Client: The target is the endoribonuclease YoeB from Staphylococcus: MTQEINRNDEESAKQQRLLDNIFTNCLGKYPDYLNNQSDDNDIDKEGLEERKYLLKTAANREHLARCIRDYVNGGLVKVLVDESMLIDFTESANQDHTHFKSRNKELVEKFNKRVQQIKGNIPFDEDNKPVPLMVKRVKCGGFKSIAIDDIHRLVFKVVENRLIIVSCYYHTI

The starting minibinder is: SEEELIREAERLEEAADRMSPSEIFEALMRLSYKYIASSGLLSPRLLELLQRVMKARSPEEQKERVKEFAREVIREARARQ

Predicted structure:
């Protein structure tokens, strides 16, 4: 009895780590065969660097794993952005958004602008590009990334004309 | 619920050939978490099949292996009903 309970606890922890690795692979590192293929185009180098940045810190890797877990489990909430746009957020992304919305007006303004750009499909002009590149690691869950500022990234997915915000805050520690 | 788990696994088995590798990983994750919510743990057989999907060396292997995973979810869920 006790030994079986201890083995089940160890197996459960092993399963959770395996699932978390699968989730982060959807953003960061494909299985080997996908990492060696170009599916959409030949110039996805900036997407690779963005993915490396997203997975650079252990804190942000763990944060993204939670966000992706929320997304795949249907843990989405509707949030009114910029007093006008109902947007789906993962629960973990909404926690961060709620936190910075009341505490960092500059970040909220930049975030709102990026959401508007994605929804309006408005191309950036050269003088207003903040960080021009979205992470398009084709076939890794279909997630994209755009810079909110020098630190923070908006990680998102568009499904049937609906914007889903997966993560909107970079966790350094 | 067991019935919702079975329906999701059936959808994955039917759709896998039309799915991208990324979509397959998303569906695999969702089904695995639904199984755990229903049963507490992936069975040793399901864990083995999950790892085989992760180690697929081609999209065709990934599709075949995720279908095997989905079929085993269905078999185990029906056995518990």

Consultant: All structures and binding outcomes here are computed by a prediction model rather than measured.

Client: What does P21W/M29I/M54A do to the binder in the first trial?

Consultant: Predicted binding is improved, and this becomes the parent sequence. The binder shifts: its Trp21 makes a backbone hydrogen bond to target Asp39, and its Phe25 and Leu28 now meet target Leu27 and Phe23. Those hydrophobic contacts may outweigh the smaller side chains' looser hold on target Ile68 and Ile22.

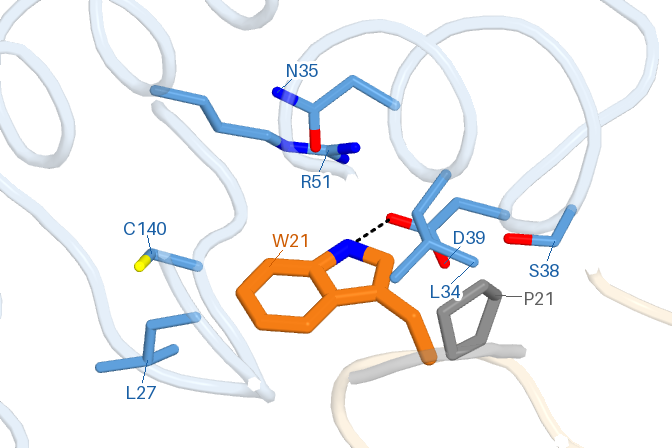
P21W near target Leu34 and Asp39, with the old binder laid onto the new pose; old side chains are gray, new ones orange and target residues blue. The close-ups each come from a single predicted structure, whose polar contacts are dashed; the discussion ignores those that don't recur across predictions.

Client: And E26A/L47F/A54S?

Consultant: The modelled interaction gets much weaker, with no reliable placement for the binder. In the parent sequence, Glu26 rests on target Phe143, and Leu47 on target Gln15 and Leu18. Alanine may be too short and phenylalanine too bulky for those roles.

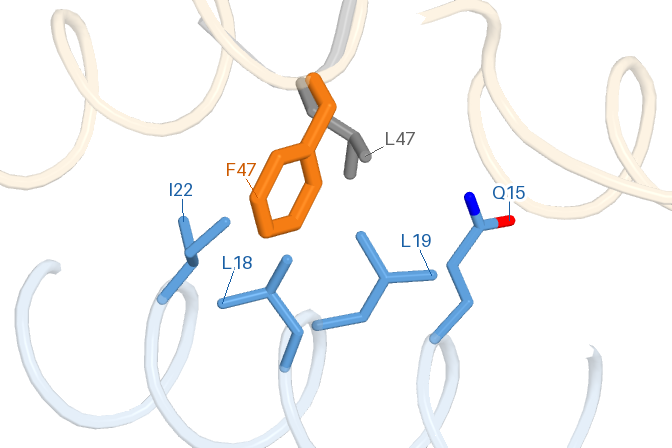
L47F laid onto the earlier design's pose, beside target Gln15, Leu18 and Ile22.

Client: What about I29M/R30K/Y33W, all in the second helix?

Consultant: Predicted binding is reduced. Binder Met29 regains target Ile68, and Lys30 keeps arginine's contact with target Val72. Binder Trp33 trades target Asn73 for Gln16. The larger ring may fit less well, but the contacts give no clear explanation.

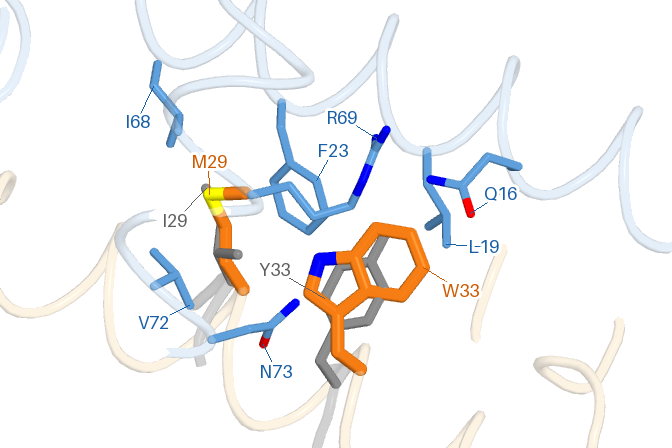
Y33W and I29M among target Gln16, Leu19, Phe23 and Ile68.

Client: How does L41Y/A54V/E60Q fare?

Consultant: The predicted effect is strongly negative, and the binder's position becomes uncertain. Its Leu41 lies against target Glu11 and Gln15, while Ala54 skims target Ile22 and Cys26, so larger replacements might crowd either spot. Binder Glu60 has no consistent contact to lose.

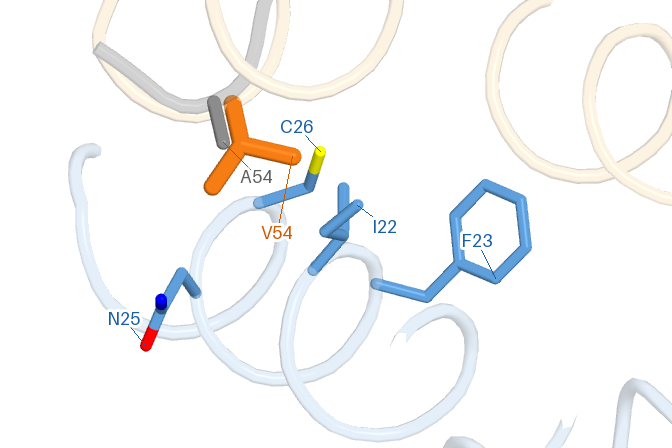
A54V laid onto the earlier design's pose, near target Ile22 and Cys26.

Client: What happens with I29M/S32A/I36L?

Consultant: The modelled interaction gets stronger, making this the parent sequence. Binder Met29 again reaches target Ile68. Ala32 sits against target Leu19 and Phe23, where serine made only a glancing contact, and Leu36 settles onto target Gln15, Gln16 and Leu19. Binder Tyr33 also gains a hydrogen bond to target Asp20. Replacing a hydroxyl with a nonpolar surface plausibly suits this greasy patch, though the three mutations share the credit.

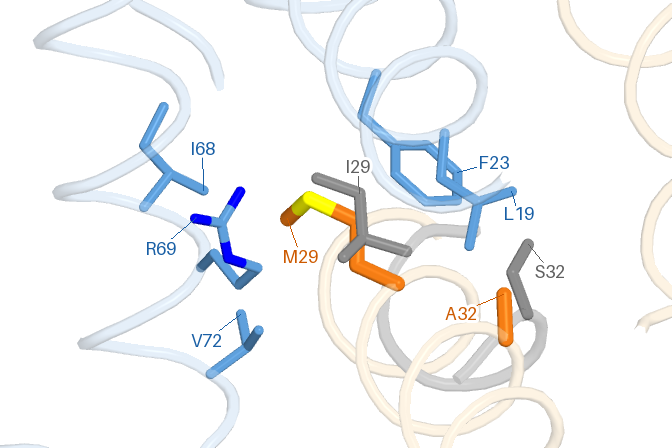
I29M and S32A facing target Leu19, Phe23 and Ile68.

Client: What is the result of F25E/Y33E/L47F?

Consultant: It is expected to reduce affinity sharply, and no dependable complex emerges. Binder Phe25 and Tyr33 both cover target Phe23 in the parent sequence. Glutamates would put charge on that hydrophobic surface, and one could repel target Asp20.

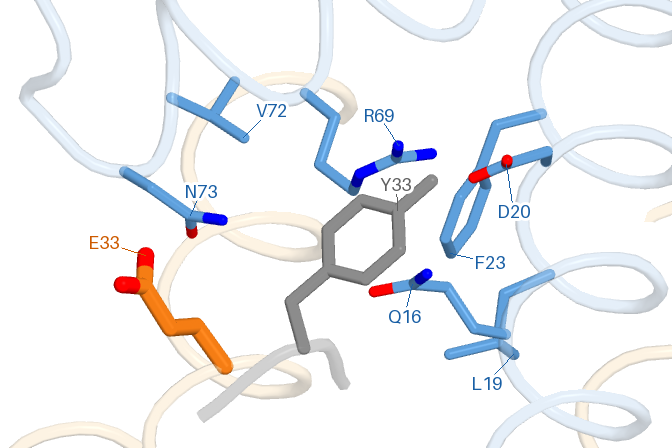
Y33E laid onto the earlier design's pose, near target Asp20, Phe23 and Arg69.

Client: And the trial with M29F/Y33R/L41Y?

Consultant: Predicted binding is greatly reduced, again without a trustworthy pose. A rigid ring may not fit where the binder's flexible Met29 lies among target Phe23, Ile68 and Val72. Arginine at binder position 33 removes an aromatic contact and could bring positive charge close to target Arg69.

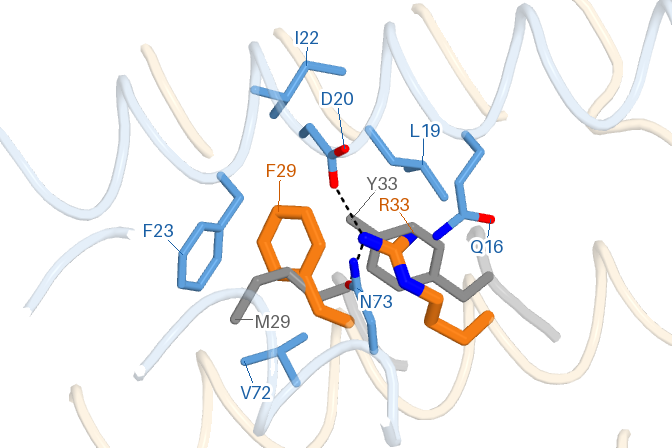
Y33R and M29F near target Leu19, Asp20, Phe23 and Val72.

Client: What do the loop mutations M19E/L42T/S58D do?

Consultant: The modelled interaction gets far weaker. The binder shifts, and its Thr42 loses both leucine's packing on target Leu19 and the backbone hydrogen bond to target Gln15. Binder Asp58 meets target Tyr33, while Glu19 finds no lasting partner. The shorter, more polar threonine may loosen an anchoring loop.

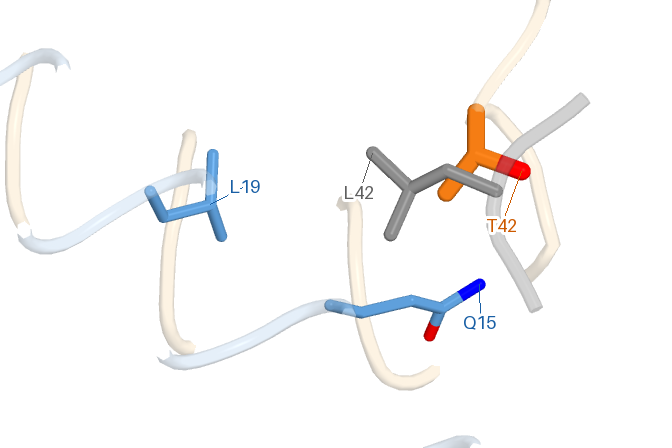
L42T beside target Gln15 and Leu19.

Client: How about L41H/P59F/Q62F?

Consultant: The predicted effect is positive, and this is now the parent sequence. Binder His41 only brushes target Gln15, Phe59 contacts target Asp39 where proline met Tyr30, and Phe62 grazes target Tyr33. The pose moves, bringing binder Trp21 against target Cys26, Leu27 and Tyr33. Burying that large ring may be the indirect benefit.

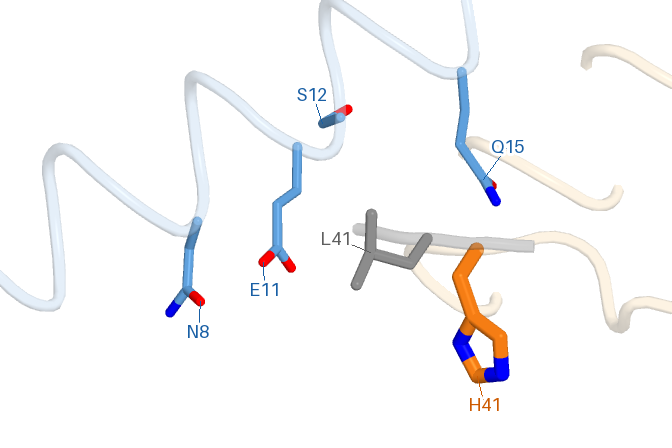
L41H near target Glu11, Ser12 and Gln15.

Client: What comes of W21Y/A54V/F59E?

Consultant: Predicted binding is reduced. Binder Tyr21 leaves tryptophan's site for target Pro31 and Leu34, and binder Phe25 loses target Leu27 and Ile68. Val54 still makes only light contact, and Glu59 moves to target Tyr33. A single ring may fill the tryptophan site less well.

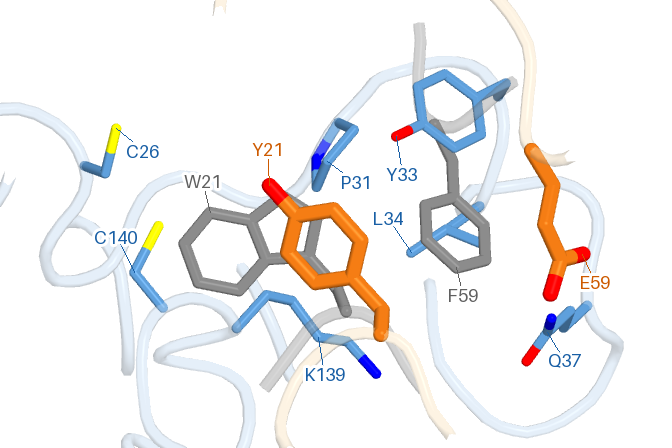
W21Y and F59E near target Cys26, Pro31, Tyr33 and Leu34.

Client: And W21P/R30M/F59P?

Consultant: The predicted effect is strongly negative, leaving the binding mode unresolved. The prolines remove two binder rings, including the one nestled against target Cys26, Leu27, Tyr30 and Tyr33. That seems a likely cost, although replacing binder Arg30, which rests on target Val72, could contribute.

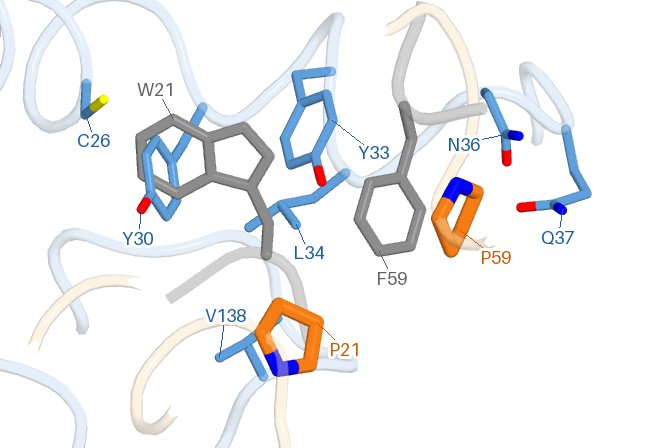
W21P and F59P near target Cys26, Tyr30, Tyr33 and Gln37.

Client: What does L36M/L42A/L50T give?

Consultant: A much weaker modelled interaction. Binder Met36 keeps leucine's partners, and Thr50 still meets target Ile22, adding Phe23. Binder Ala42, however, loses target Leu19 and the backbone hydrogen bond to Gln15. Threonine did the same, suggesting that leucine's bulk holds this loop in place.

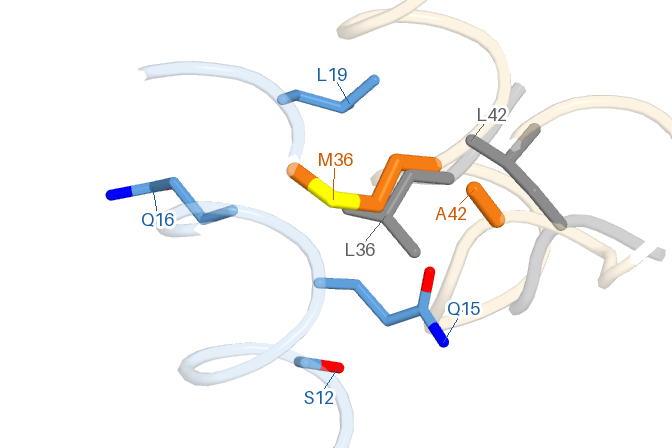
L36M and L42A beside target Gln15, Gln16 and Leu19.

Client: How does E26K/L36I/R57K turn out?

Consultant: It is expected to reduce affinity greatly, and the binder has no convincing placement. Its Glu26 forms a salt bridge with target Lys157 in the parent sequence, so lysine could turn attraction into repulsion. L36I also reverses a mutation at the contact with target Leu19, while binder Arg57 is peripheral.

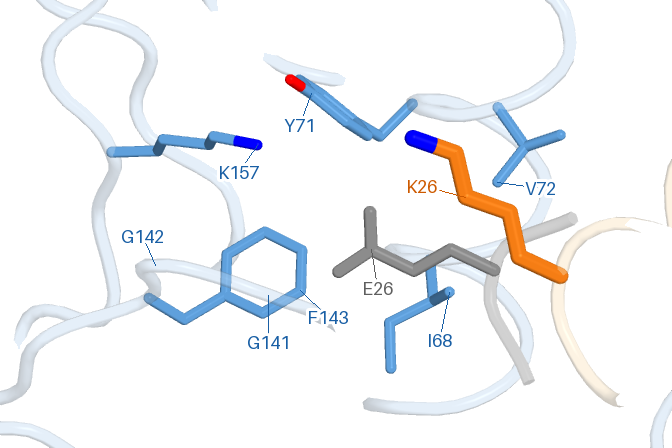
E26K near target Val72, Phe143 and Lys157.

Client: What about A15V/S22G?

Consultant: This pair is expected to enhance affinity and is carried forward as the parent sequence. Binder position 15 has no stable target contact before or after, and Gly22 gives up serine's faint touch on target Gly141. The contacts do not explain the gain.

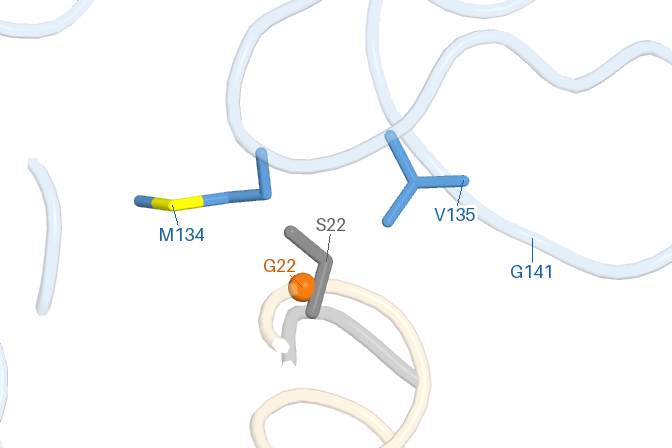
S22G near target Met134, Val135 and Gly141.

Client: And W21P/M29K/A54M?

Consultant: Predicted binding is greatly reduced, with no well-defined complex. The binder loses Trp21's packing and its hydrogen bond to target Tyr33. Its Lys29 would also bring charge to target Phe23 and Ile68, near the positive Arg69, and Met54 adds bulk near target Ile22.

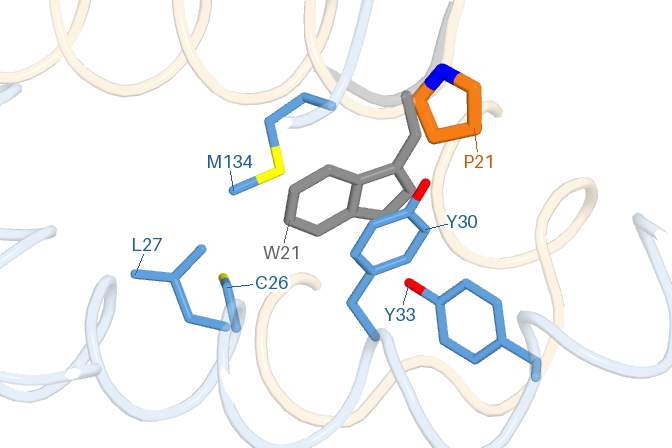
W21P laid onto the earlier design's pose, beside target Cys26, Leu27, Tyr30 and Tyr33.

Client: What is the effect of E26K/L28A/L47A?

Consultant: The modelled interaction gets far weaker. Binder Lys26 lies on target Val72 and Phe143, but the salt bridge to Lys157 is gone. Ala28 still meets target Phe23, while Ala47 hardly reaches target Leu18. Both the charge reversal and the lost hydrophobic bulk could matter.

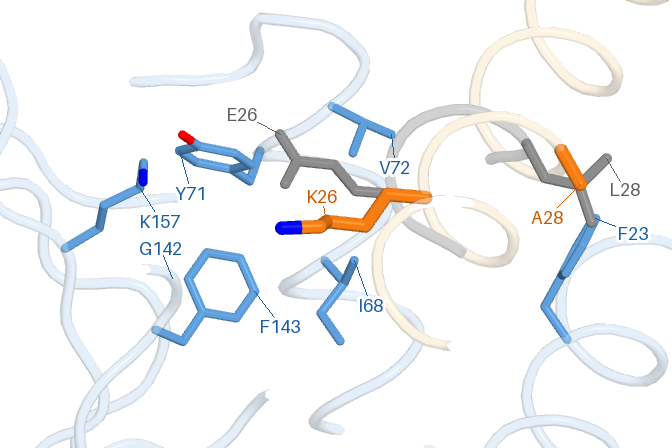
E26K and L28A near target Phe23, Phe143 and Lys157.

Client: How does the binder take W21P/Q51E/F59P?

Consultant: The predicted effect is strongly negative. The pose shifts, and binder Pro21 merely skims target Tyr30 and Val138. Glu51 draws back from target Ile22, and Pro59 meets target Tyr33 instead of Gln37. Binder Phe25 also loses target Leu27, consistent with the two rings helping to seat this end.

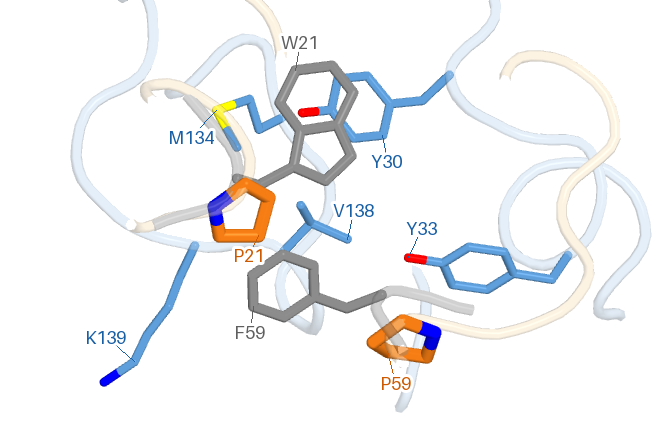
W21P and F59P near target Tyr30, Tyr33 and Val138, with the old binder laid onto the new pose.

Client: And S20M/F59N?

Consultant: Predicted binding is reduced by a wide margin. Binder Met20 adds only a faint contact with target Arg137, and Asn59 exchanges target Gln37 for Tyr33. Every replacement of Phe59 accompanies a predicted loss, so its ring may matter, though it is never changed alone.

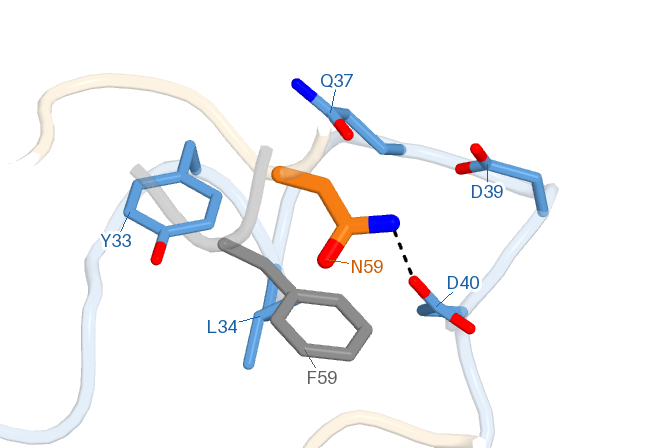
F59N near target Tyr33, Gln37 and Asp39.

Client: Which design is best overall?

Consultant: The one carrying A15V/P21W/S22G/S32A/I36L/L41H/M54A/P59F/Q62F, whose predicted binding is greatly improved over the start, with a confidently modelled interface: SEEELIREAERLEEVADRMSWGEIFEALMRLAYKYLASSGHLSPRLLELLQRVAKARSFEEFKERVKEFAREVIREARARQ

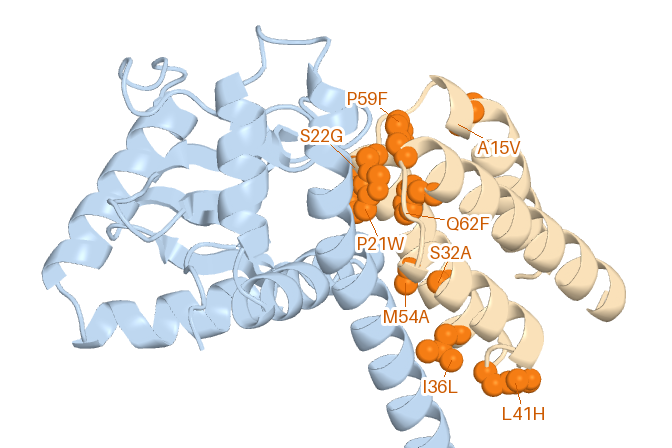
The whole final complex, with the target pale blue, the binder pale orange and side chains that differ from the start as orange spheres.

Client: What does this target want from a binder?

Consultant: The predictions favor a largely hydrophobic second helix covering target Leu19, Phe23, Leu27 and Ile68. On the binder, that means large rings at Trp21 and Phe25, leucines at 28 and 36, flexible methionine or isoleucine at 29, and a small alanine at 32. Binder Tyr33 combines packing with hydrogen bonding to target Asp20, and Glu26 supplies a negative charge for target Lys157.

Around that helix, they favor binder Leu42 against target Gln15 and Leu19, Leu47 on target Leu18, Leu50 on target Ile22, a small Ala54, and Phe59 by target Gln37. Because mutations come in groups, each preference is an inference. The predictions argue against charge at binder positions 25, 29 and 33, lysine at 26, tyrosine at 41, and smaller side chains in place of Trp21, Leu42 or Phe59.